Client: The target is a lysozyme inhibitor LprI family protein from Bacillaceae: MKKFDYLYENGITTEMKEGEGRRYEAWDAALNEIYAVLKKQLSTGEMNTLREKQREWITYRDQKAEAAWNESGQGTLSGLAIISSKVNSTKERCYQLVEQYMK

The starting nanobody, numbered sequentially like the target, is: QVQLVESGGGLVQTGDSLRLSCAASGRIPFLNLMGWFRQAPGKERELVAAIGIYTGIAYYADFAKGRFTISRDNAKNMLYLRMSSLKPEDTAVYYCAAASHKFDFTDAENYQYWGQGTQVTVSS

Predicted starting complex, target first:
């Protein structure tokens, strides 16, 4: 419950706009806000673990975006495929972090 | 792979203005953040300014606020740093840097791609 309230209270639902670029901006901003909050709240050890998991997640996100780019045929719309993949991965990560750390 | 090439450094006098440029090429759609760092002799690299590629939101180190402006031309994949009211303490090698994420963006270790640097020297 609080994870959806946090995302909603931070305007992610009302800040999402048409176009995948604007959606990415909204979810990326939400993720960075979540990360900033956790950096202030977590112990040094917990934060070191989170940093490691974020680096692993970035690799995962970029691998997914590259797969989407390859499946798009690498034409003029390949940039959209990359952005759309990053939107989905970033949204998923926001929910994961809120669920794991902000209950 | 991303390549970054800086230009526009040089010798100037106190009070002068200077614009640094950085041309980016390669896998640009995978980047999230670009910025400028500087390193004076005997010091660690320090953030000057950073800008989110998708948000356009700029961040400035305290010493840069009011004097420096970071901007980006998305169509040309160019990053700029306009520096005004330059002081001798601004003398440093200035580096263009880029990252696929914005986490801990003030720490140089979180940037994956770096230019070779351009020297800025401000004489009294």
């Amino acid at each position: 419950m609080k994870k959806f309230d946090y995302l909603y209270e931070n305007g992610i639902t009302t800040e999402m706009k048409e176009g995948e670029g604007r959606r990415y901006e909204a979810w990326d901003a939400a993720l960075n806000e979540i990360y900033a909050v956790l950096k202030k709240q977590l112990s040094t050890g917990e934060m070191n673990t989170l940093r490691e998991k974020q680096r692993e997640w970035i690799t995962y996100r970029d691998q997914k975006a590259e797969a989407a780019w390859n499946e798009s045929g690498q034409g003029t719309l390949s940039g959209l495929a990359i952005i759309s993949s990053k939107v989905n991965s970033t949204k998923e990560r926001c929910y994961q972090l809120v669920e794991q750390y902000m209950k | 792979q991303v390549q970054l090439v800086e230009s526009g450094g040089g010798l100037v006098q106190t009070g002068d203005s200077l614009r640094l440029s950085c041309a980016a090429s390669g896998r640009i759609p995978f980047l999230n953040l670009m910025g400028w760092f500087r390193q004076a002799p005997g010091k660690e690299r320090e953030l000057v300014a950073a800008i989110g590629i998708y948000t356009g939101i700029a961040y400035y180190a305290d010493f840069a606020k009011g004097r420096f402006t970071i901007s980006r031309d998305n169509a040309k994949n160019m990053l700029y740093l306009r520096m005004s009211s330059l002081k001798p303490e601004d003398t440093a090698v200035y580096y263009c840097a880029a990252a696929s994420h914005k986490f801990d963006f003030t720490d140089a270790e979180n940037y994956q791609y770096w230019g070779q640097g351009t020297q800025v020297t401000v004489s009294s």

Consultant: All structures and effects here are a model's predictions, and real binding may differ.

Client: What does swapping the binder's Pro29 to Asp in CDR1 do?

Consultant: The parent, our best design so far, has no reliable pose, so Pro29 has no known partners. The swap is predicted to be neutral. The pose stays uncertain, and proline remains.

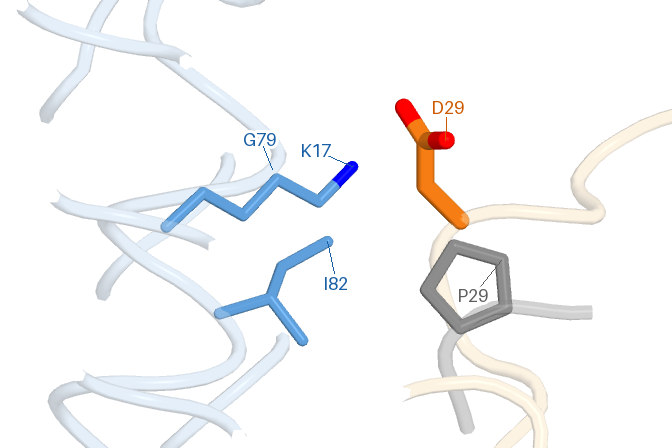
Pro29 to Asp near target Lys17, Gly79 and Ile82, with the old side chain gray, the new orange and target residues blue. Throughout, dashed lines are the polar contacts of just the one model drawn; a bond that most other predictions lack is treated as absent in the text.

Client: And Phe103 to Leu, in CDR3?

Consultant: Phe103 cannot be placed either. Computed binding holds level, and with the smaller hydrophobic residue bringing no clear pose, the parent stands.

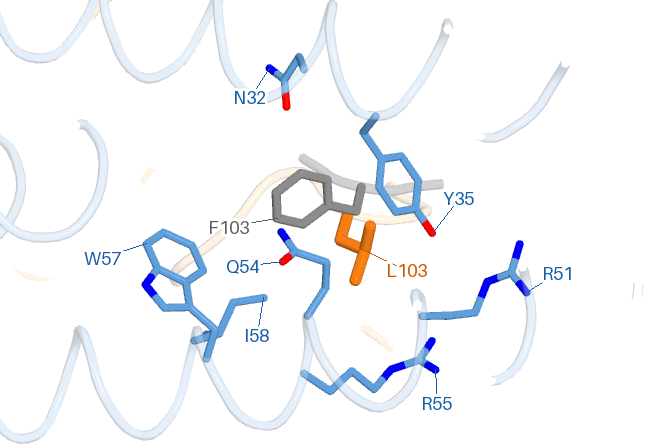
Phe103 to Leu, with target Tyr35, Arg51 and Ile58.

Client: What about Phe103 to Lys?

Consultant: Replacing the same unplaced ring is predicted to be harmful. There is still no dependable pose, but since leucine is tolerated, the position may prefer hydrophobicity to charge.

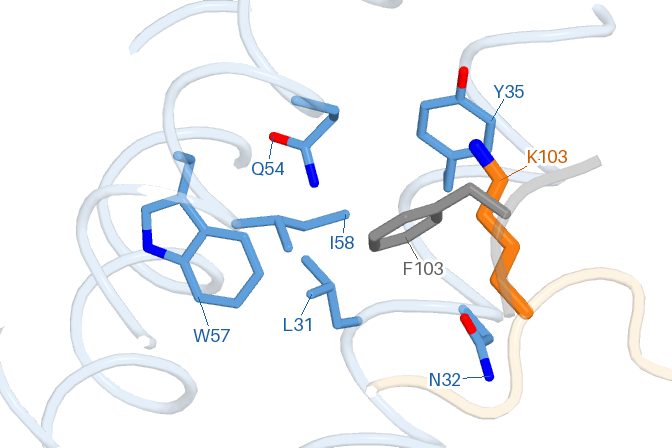
Phe103 to Lys, with target Tyr35, Gln54 and Ile58.

Client: How does Tyr54 to Val fare in CDR2?

Consultant: The tyrosine's partners are unknown. The swap is predicted to be harmless, but docking remains unresolved and it is not kept.

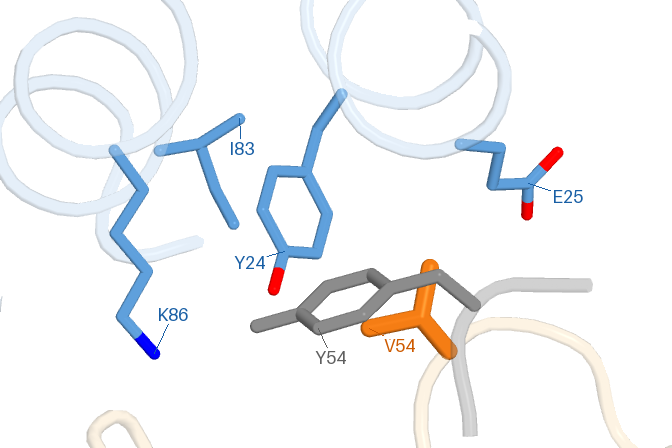
Tyr54 to Val, with target Tyr24, Glu25 and Ile83.

Client: Asn32 to Lys, in CDR1?

Consultant: Asn32 also lacks trustworthy contacts. Predicted affinity falls, and without a settled pose the cause is unclear.

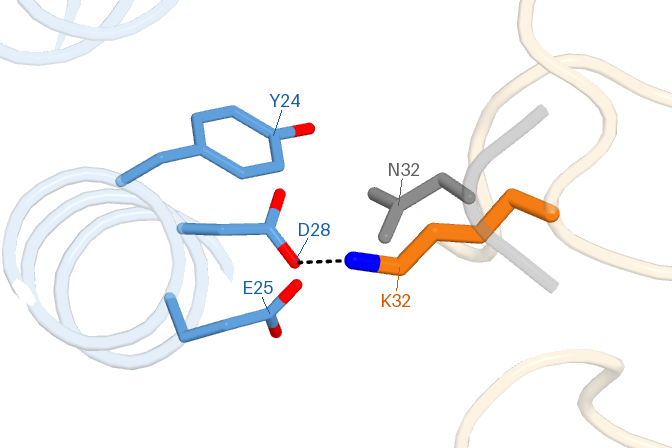
Asn32 to Lys, with target Tyr24, Glu25 and Asp28.

Client: Asp104 to Glu, in CDR3?

Consultant: Asp104 has no assignable partners. This variant is more likely to bind, by the model, and becomes the parent. A confident pose emerges, with Glu104 forming a salt bridge to target Arg51, hydrogen bonding to target Tyr35 and packing against both. The extra methylene probably lets the carboxylate reach both partners.

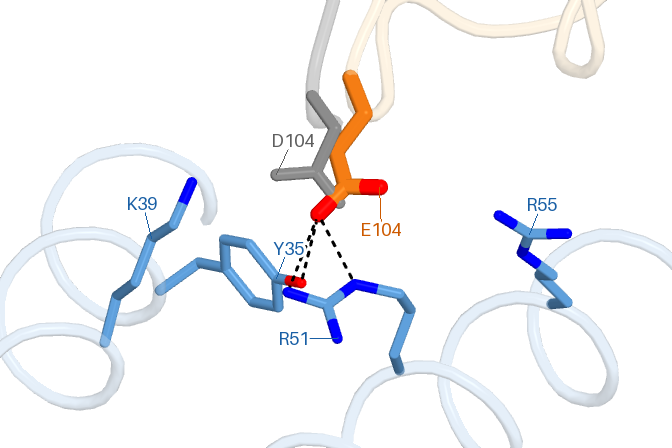
Asp104 to Glu, with target Tyr35, Lys39 and Arg51.

Client: What happens with Arg27 to Phe in CDR1?

Consultant: Arg27 pairs with target Glu66 and lies against target Trp69. Predicted affinity hardly moves, so arginine stays. The ring rests on target Trp69 and Ile82, while binder Phe30 trades those two and Glu66 for target Asp62. Binder Ser100 and Gln112 gain hydrogen bonds, so gains and losses may cancel.

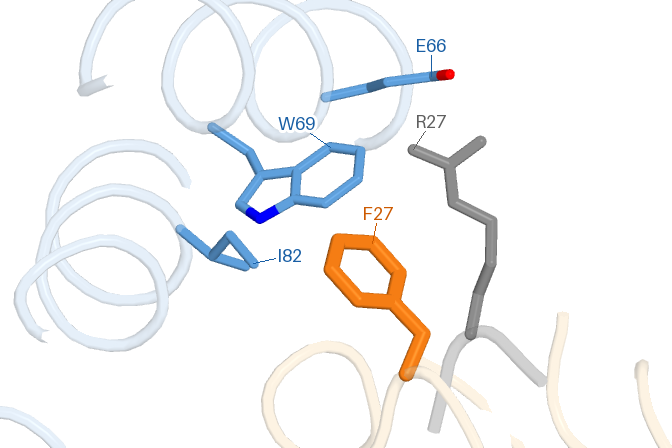
Arg27 to Phe, with target Glu66, Trp69 and Ile82.

Client: Thr55 to Arg, in CDR2?

Consultant: Thr55 sits against target Glu25. The swap is predicted to be beneficial and is carried forward. Arginine touches that same residue, so the contacts do not explain the gain, though positive charge beside a glutamate may help.

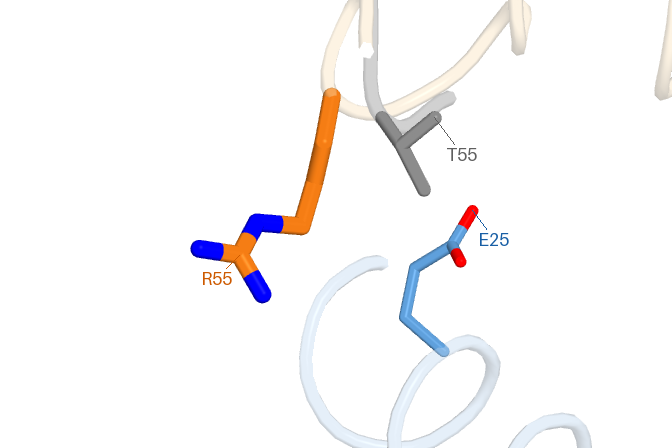
Thr55 to Arg, with target Glu25.

Client: What does Pro29 to Asp do in this parent?

Consultant: Pro29 only grazes target Ile82. Computed binding is essentially unchanged, and proline stays. Aspartate brushes target Gly79 and Ile82, perhaps too lightly to matter, while binder Glu104 loses its packing against target Tyr35.

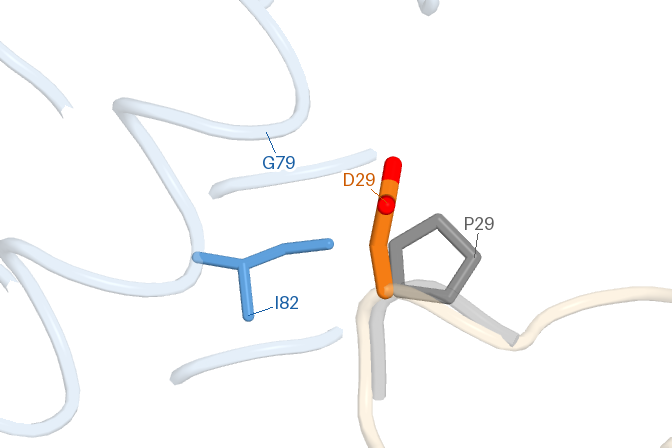
Pro29 to Asp, with target Gly79 and Ile82.

Client: Suppose we combine Tyr54 to Arg, Arg55 to Tyr, Ser100 to Arg and Asn110 to Asp?

Consultant: In CDR2, Tyr54 lies against target Tyr24, Glu25 and Ile83, and Arg55 against Glu25. In CDR3, Ser100 hydrogen bonds to target Asp62 and, through its backbone, Arg61, while Asn110 bonds to the target's own Arg55. Predicted affinity falls steeply. No credible pose survives, and no single swap can be blamed.

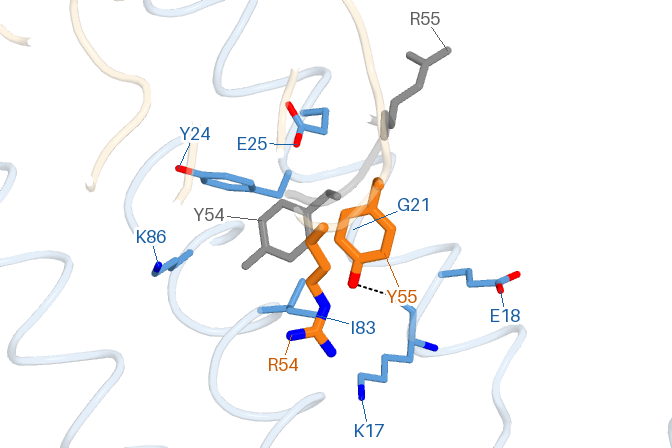
Tyr54 to Arg and Arg55 to Tyr, with target Tyr24, Glu25 and Ile83.

Client: Ile53 to Arg, in CDR2?

Consultant: Ile53 has no lasting contact with the target. Computed binding goes down. Arginine finds no partner either, but binder Arg55 now sits close to target Arg22, so repulsion may be the cost in this setting.

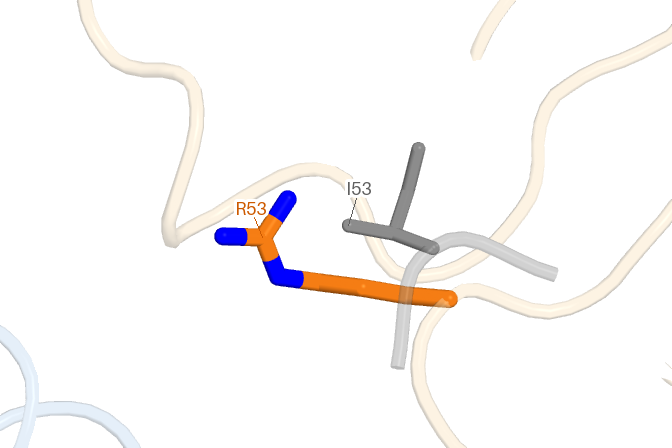
Ile53 to Arg, with no target residue near enough to draw.

Client: How about Tyr54 to Arg, Ser100 to Thr, Glu109 to Leu and Asn110 to Asp together?

Consultant: Tyr54, Ser100 and Asn110 have the partners just described, and CDR3's Glu109 forms a salt bridge with target Arg55. The variant is far less likely to bind, by the model, and its pose becomes unreliable. Both four-swap sets share Arg54 and Asp110, making them suspects, but neither is tested alone.

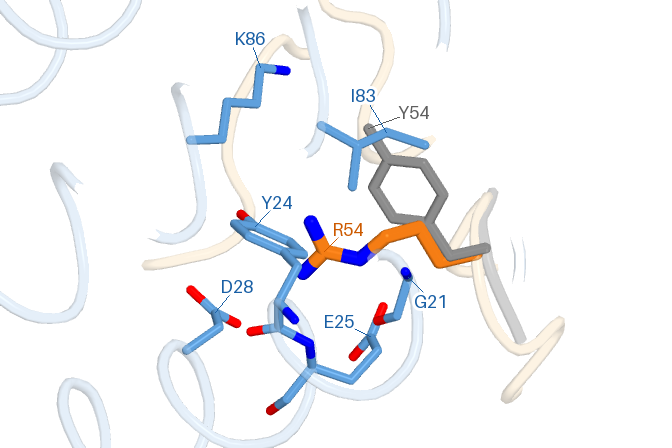
Tyr54 to Arg, overlaid on the earlier design's pose, with target Tyr24, Glu25 and Ile83.

Client: And Pro29 to Asp with Asn32 to Ser, Ile57 to Thr and Asp107 to Glu?

Consultant: Pro29 skims target Ile82, and Asn32 hydrogen bonds to target Tyr24 and Lys86, also packing against the tyrosine. Ile57 in CDR2 and Asp107 in CDR3 touch nothing consistently. The set is predicted to be neutral and is not adopted. Ser32 keeps only the Lys86 bond, Asp29 grazes target Gly79 and Ile82, and the others remain unengaged, suggesting that Asn32's hold on Tyr24 is dispensable.

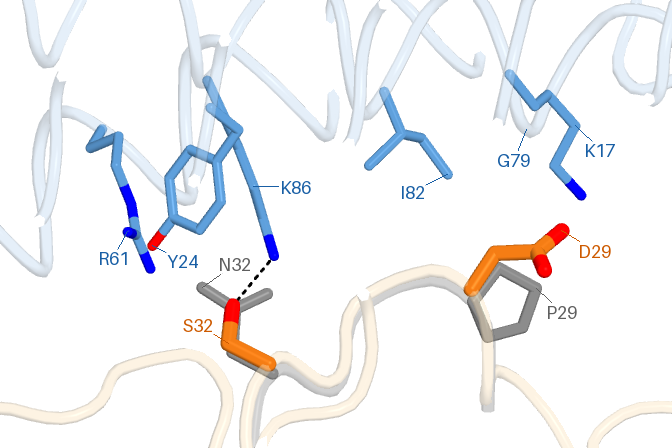
Asn32 to Ser and Pro29 to Asp, with target Tyr24, Gly79, Ile82 and Lys86.

Client: Gly52 to Leu, in CDR2?

Consultant: Gly52 makes no steady contact. Computed binding goes up sharply, giving a new parent. Leucine packs against target Glu25. Binder Pro29 settles onto target Gly79 and Ile83, and binder Tyr54 shifts from target Tyr24 to Glu18. Binder Asn32 loses its bond to Tyr24, and binder Phe30 leaves target Trp69. The added bulk plausibly fills a gap and reseats both loops.

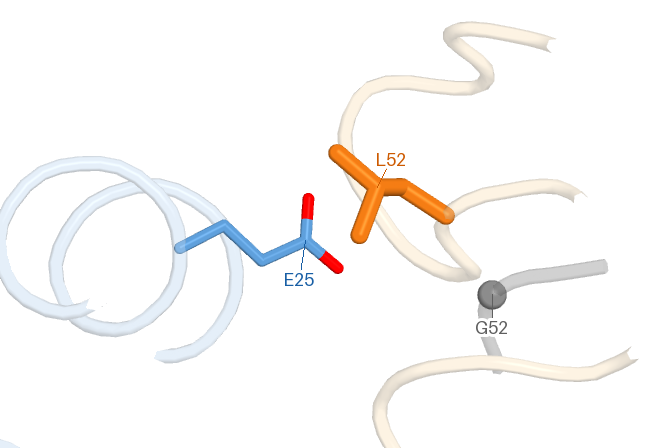
Gly52 to Leu, with target Glu25.

Client: Asn110 to Tyr?

Consultant: Asn110 hydrogen bonds to target Arg55. The swap is predicted to be deleterious. Tyrosine keeps that bond and adds packing, but binder Glu104 no longer packs against target Tyr35 and Arg51. The ring may disturb a more valuable contact than it makes.

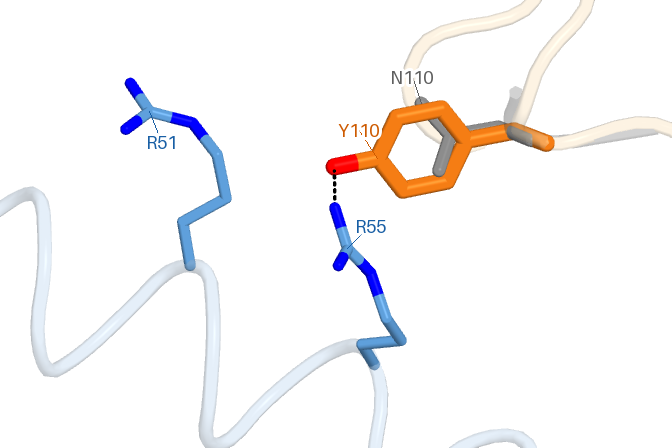
Asn110 to Tyr, with target Arg51 and Arg55.

Client: What if we swap Glu104 to Asp?

Consultant: Glu104 holds target Tyr35 and Arg51 through a hydrogen bond, a salt bridge and packing. Predicted affinity falls a long way. Aspartate retains only the Arg51 salt bridge, which suggests that charge without reach is insufficient.

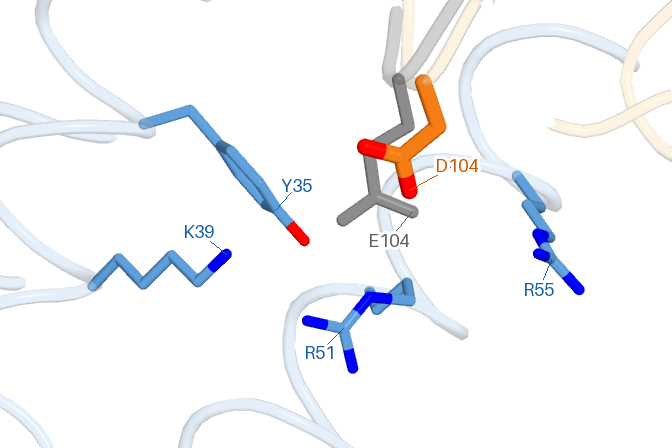
Glu104 to Asp, with target Tyr35 and Arg51.

Client: Lys102 to Tyr, in CDR3?

Consultant: Lys102 hydrogen bonds through its backbone to target Asp28. The swap is predicted to be very harmful. Yet tyrosine keeps that bond, packs against target Asp28, Ala29 and Asn32, and bonds to Ala29's backbone. These contacts do not account for the loss, though the ring may be too bulky here.

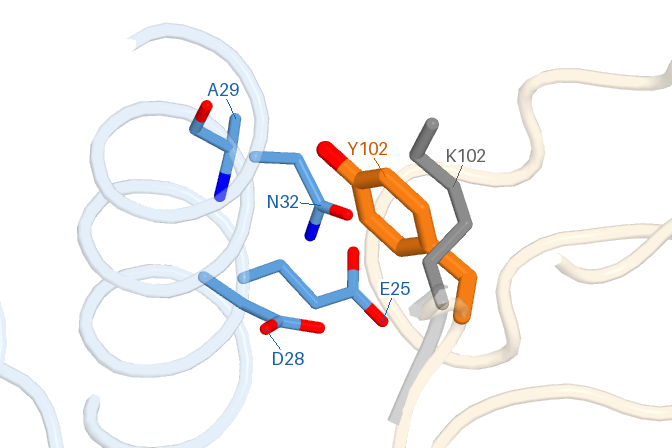
Lys102 to Tyr, with target Asp28, Ala29 and Asn32.

Client: What comes of combining Pro29 to Asp, Ile53 to Arg, Lys102 to Ser and Glu109 to Asp?

Consultant: Pro29 now rests on target Gly79, Ile82 and Ile83. The backbones of Ile53 and Lys102 bond to target Glu25 and Asp28 respectively, and Glu109 pairs with target Arg55. Predicted affinity rises, and all four swaps enter the parent.

Asp29 forms a salt bridge with target Lys17 and still touches Gly79. Both backbone bonds persist, and Ser102 adds hydrogen bonds to target Asp28 and Asn32. Asp109 lets go of target Arg55, which binder Asp107 takes over. Binder Asn32 moves from target Lys86 to Glu25. The new polar contacts may explain the gain, but no swap earns individual credit.

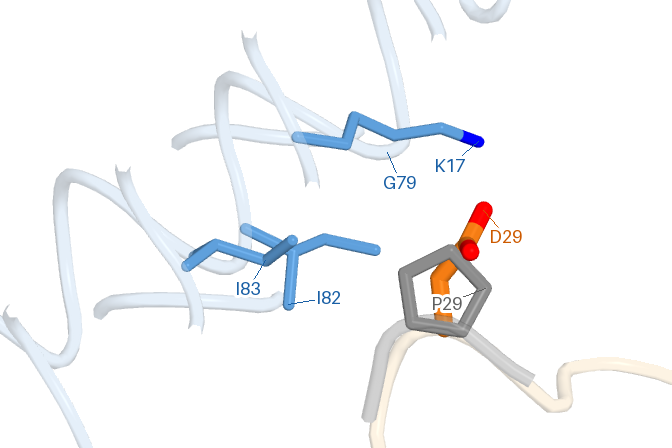
Pro29 to Asp, with target Lys17, Gly79, Ile82 and Ile83.

Client: And His101 to Val, in CDR3?

Consultant: His101 leans on target Ile58. By the model, this variant is less likely to bind. Valine keeps that contact, but binder Phe103 comes away from target Arg51, and binder Asn32 returns from target Glu25 to Lys86. Histidine may help position its neighbors.

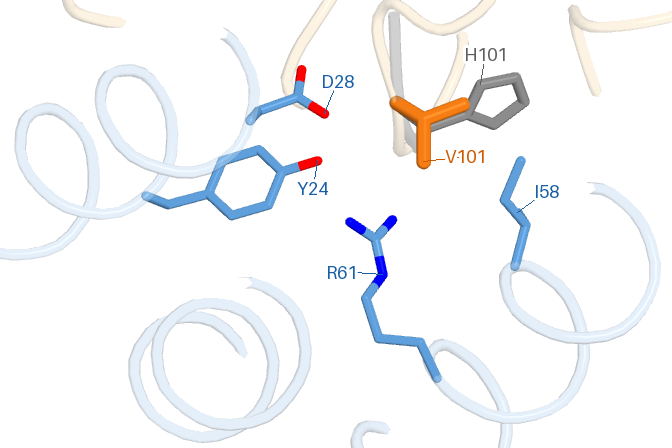
His101 to Val, with target Tyr24, Ile58 and Arg61.

Client: Which design is best overall?

Consultant: The parent carrying Asp29, Leu52, Arg53, Arg55, Ser102, Glu104 and Asp109. It has a confident pose and far higher predicted affinity than the start: QVQLVESGGGLVQTGDSLRLSCAASGRIDFLNLMGWFRQAPGKERELVAAILRYRGIAYYADFAKGRFTISRDNAKNMLYLRMSSLKPEDTAVYYCAAASHSFEFTDADNYQYWGQGTQVTVSS

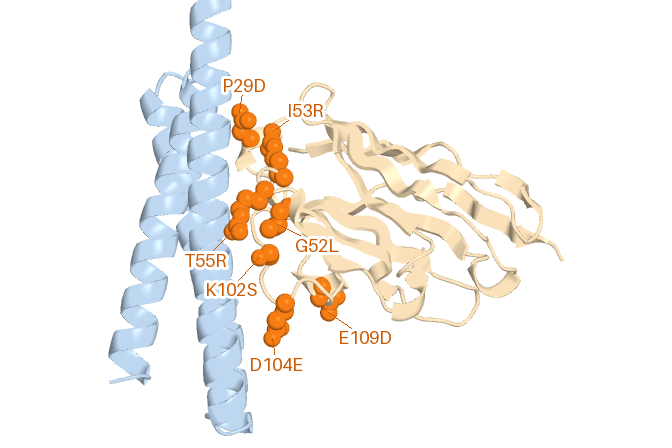
The final complex, with the target pale blue, the binder pale orange and side chains differing from the start as orange spheres.

Client: So what does this target want from a binder?

Consultant: The predictions favor three loops spread across its helices. CDR3 wants glutamate at 104, long enough to engage target Tyr35 and Arg51, with hydrophobic Phe103 and His101 against target Ile58. Small polar Ser100 and Ser102 bond to target Arg61, Asp62, Asp28 and Asn32, while Asp107 and Asn110 meet target Arg55.

In CDR2, the model prefers leucine's bulk at 52 and arginine at 55, which surround target Glu25 together with Tyr54. In CDR1, Phe30 supplies packing, and Arg27 and Asp29 pair with target Glu66 and Lys17, though neither charge appears essential.

The predictions discourage aspartate at 104, tyrosine at 102 or 110, valine at 101 and, in the starting design, lysine at 32 or 103. Arg54 with Asp110 remains suspect, and Arg53 appears in a predicted gain only alongside other swaps.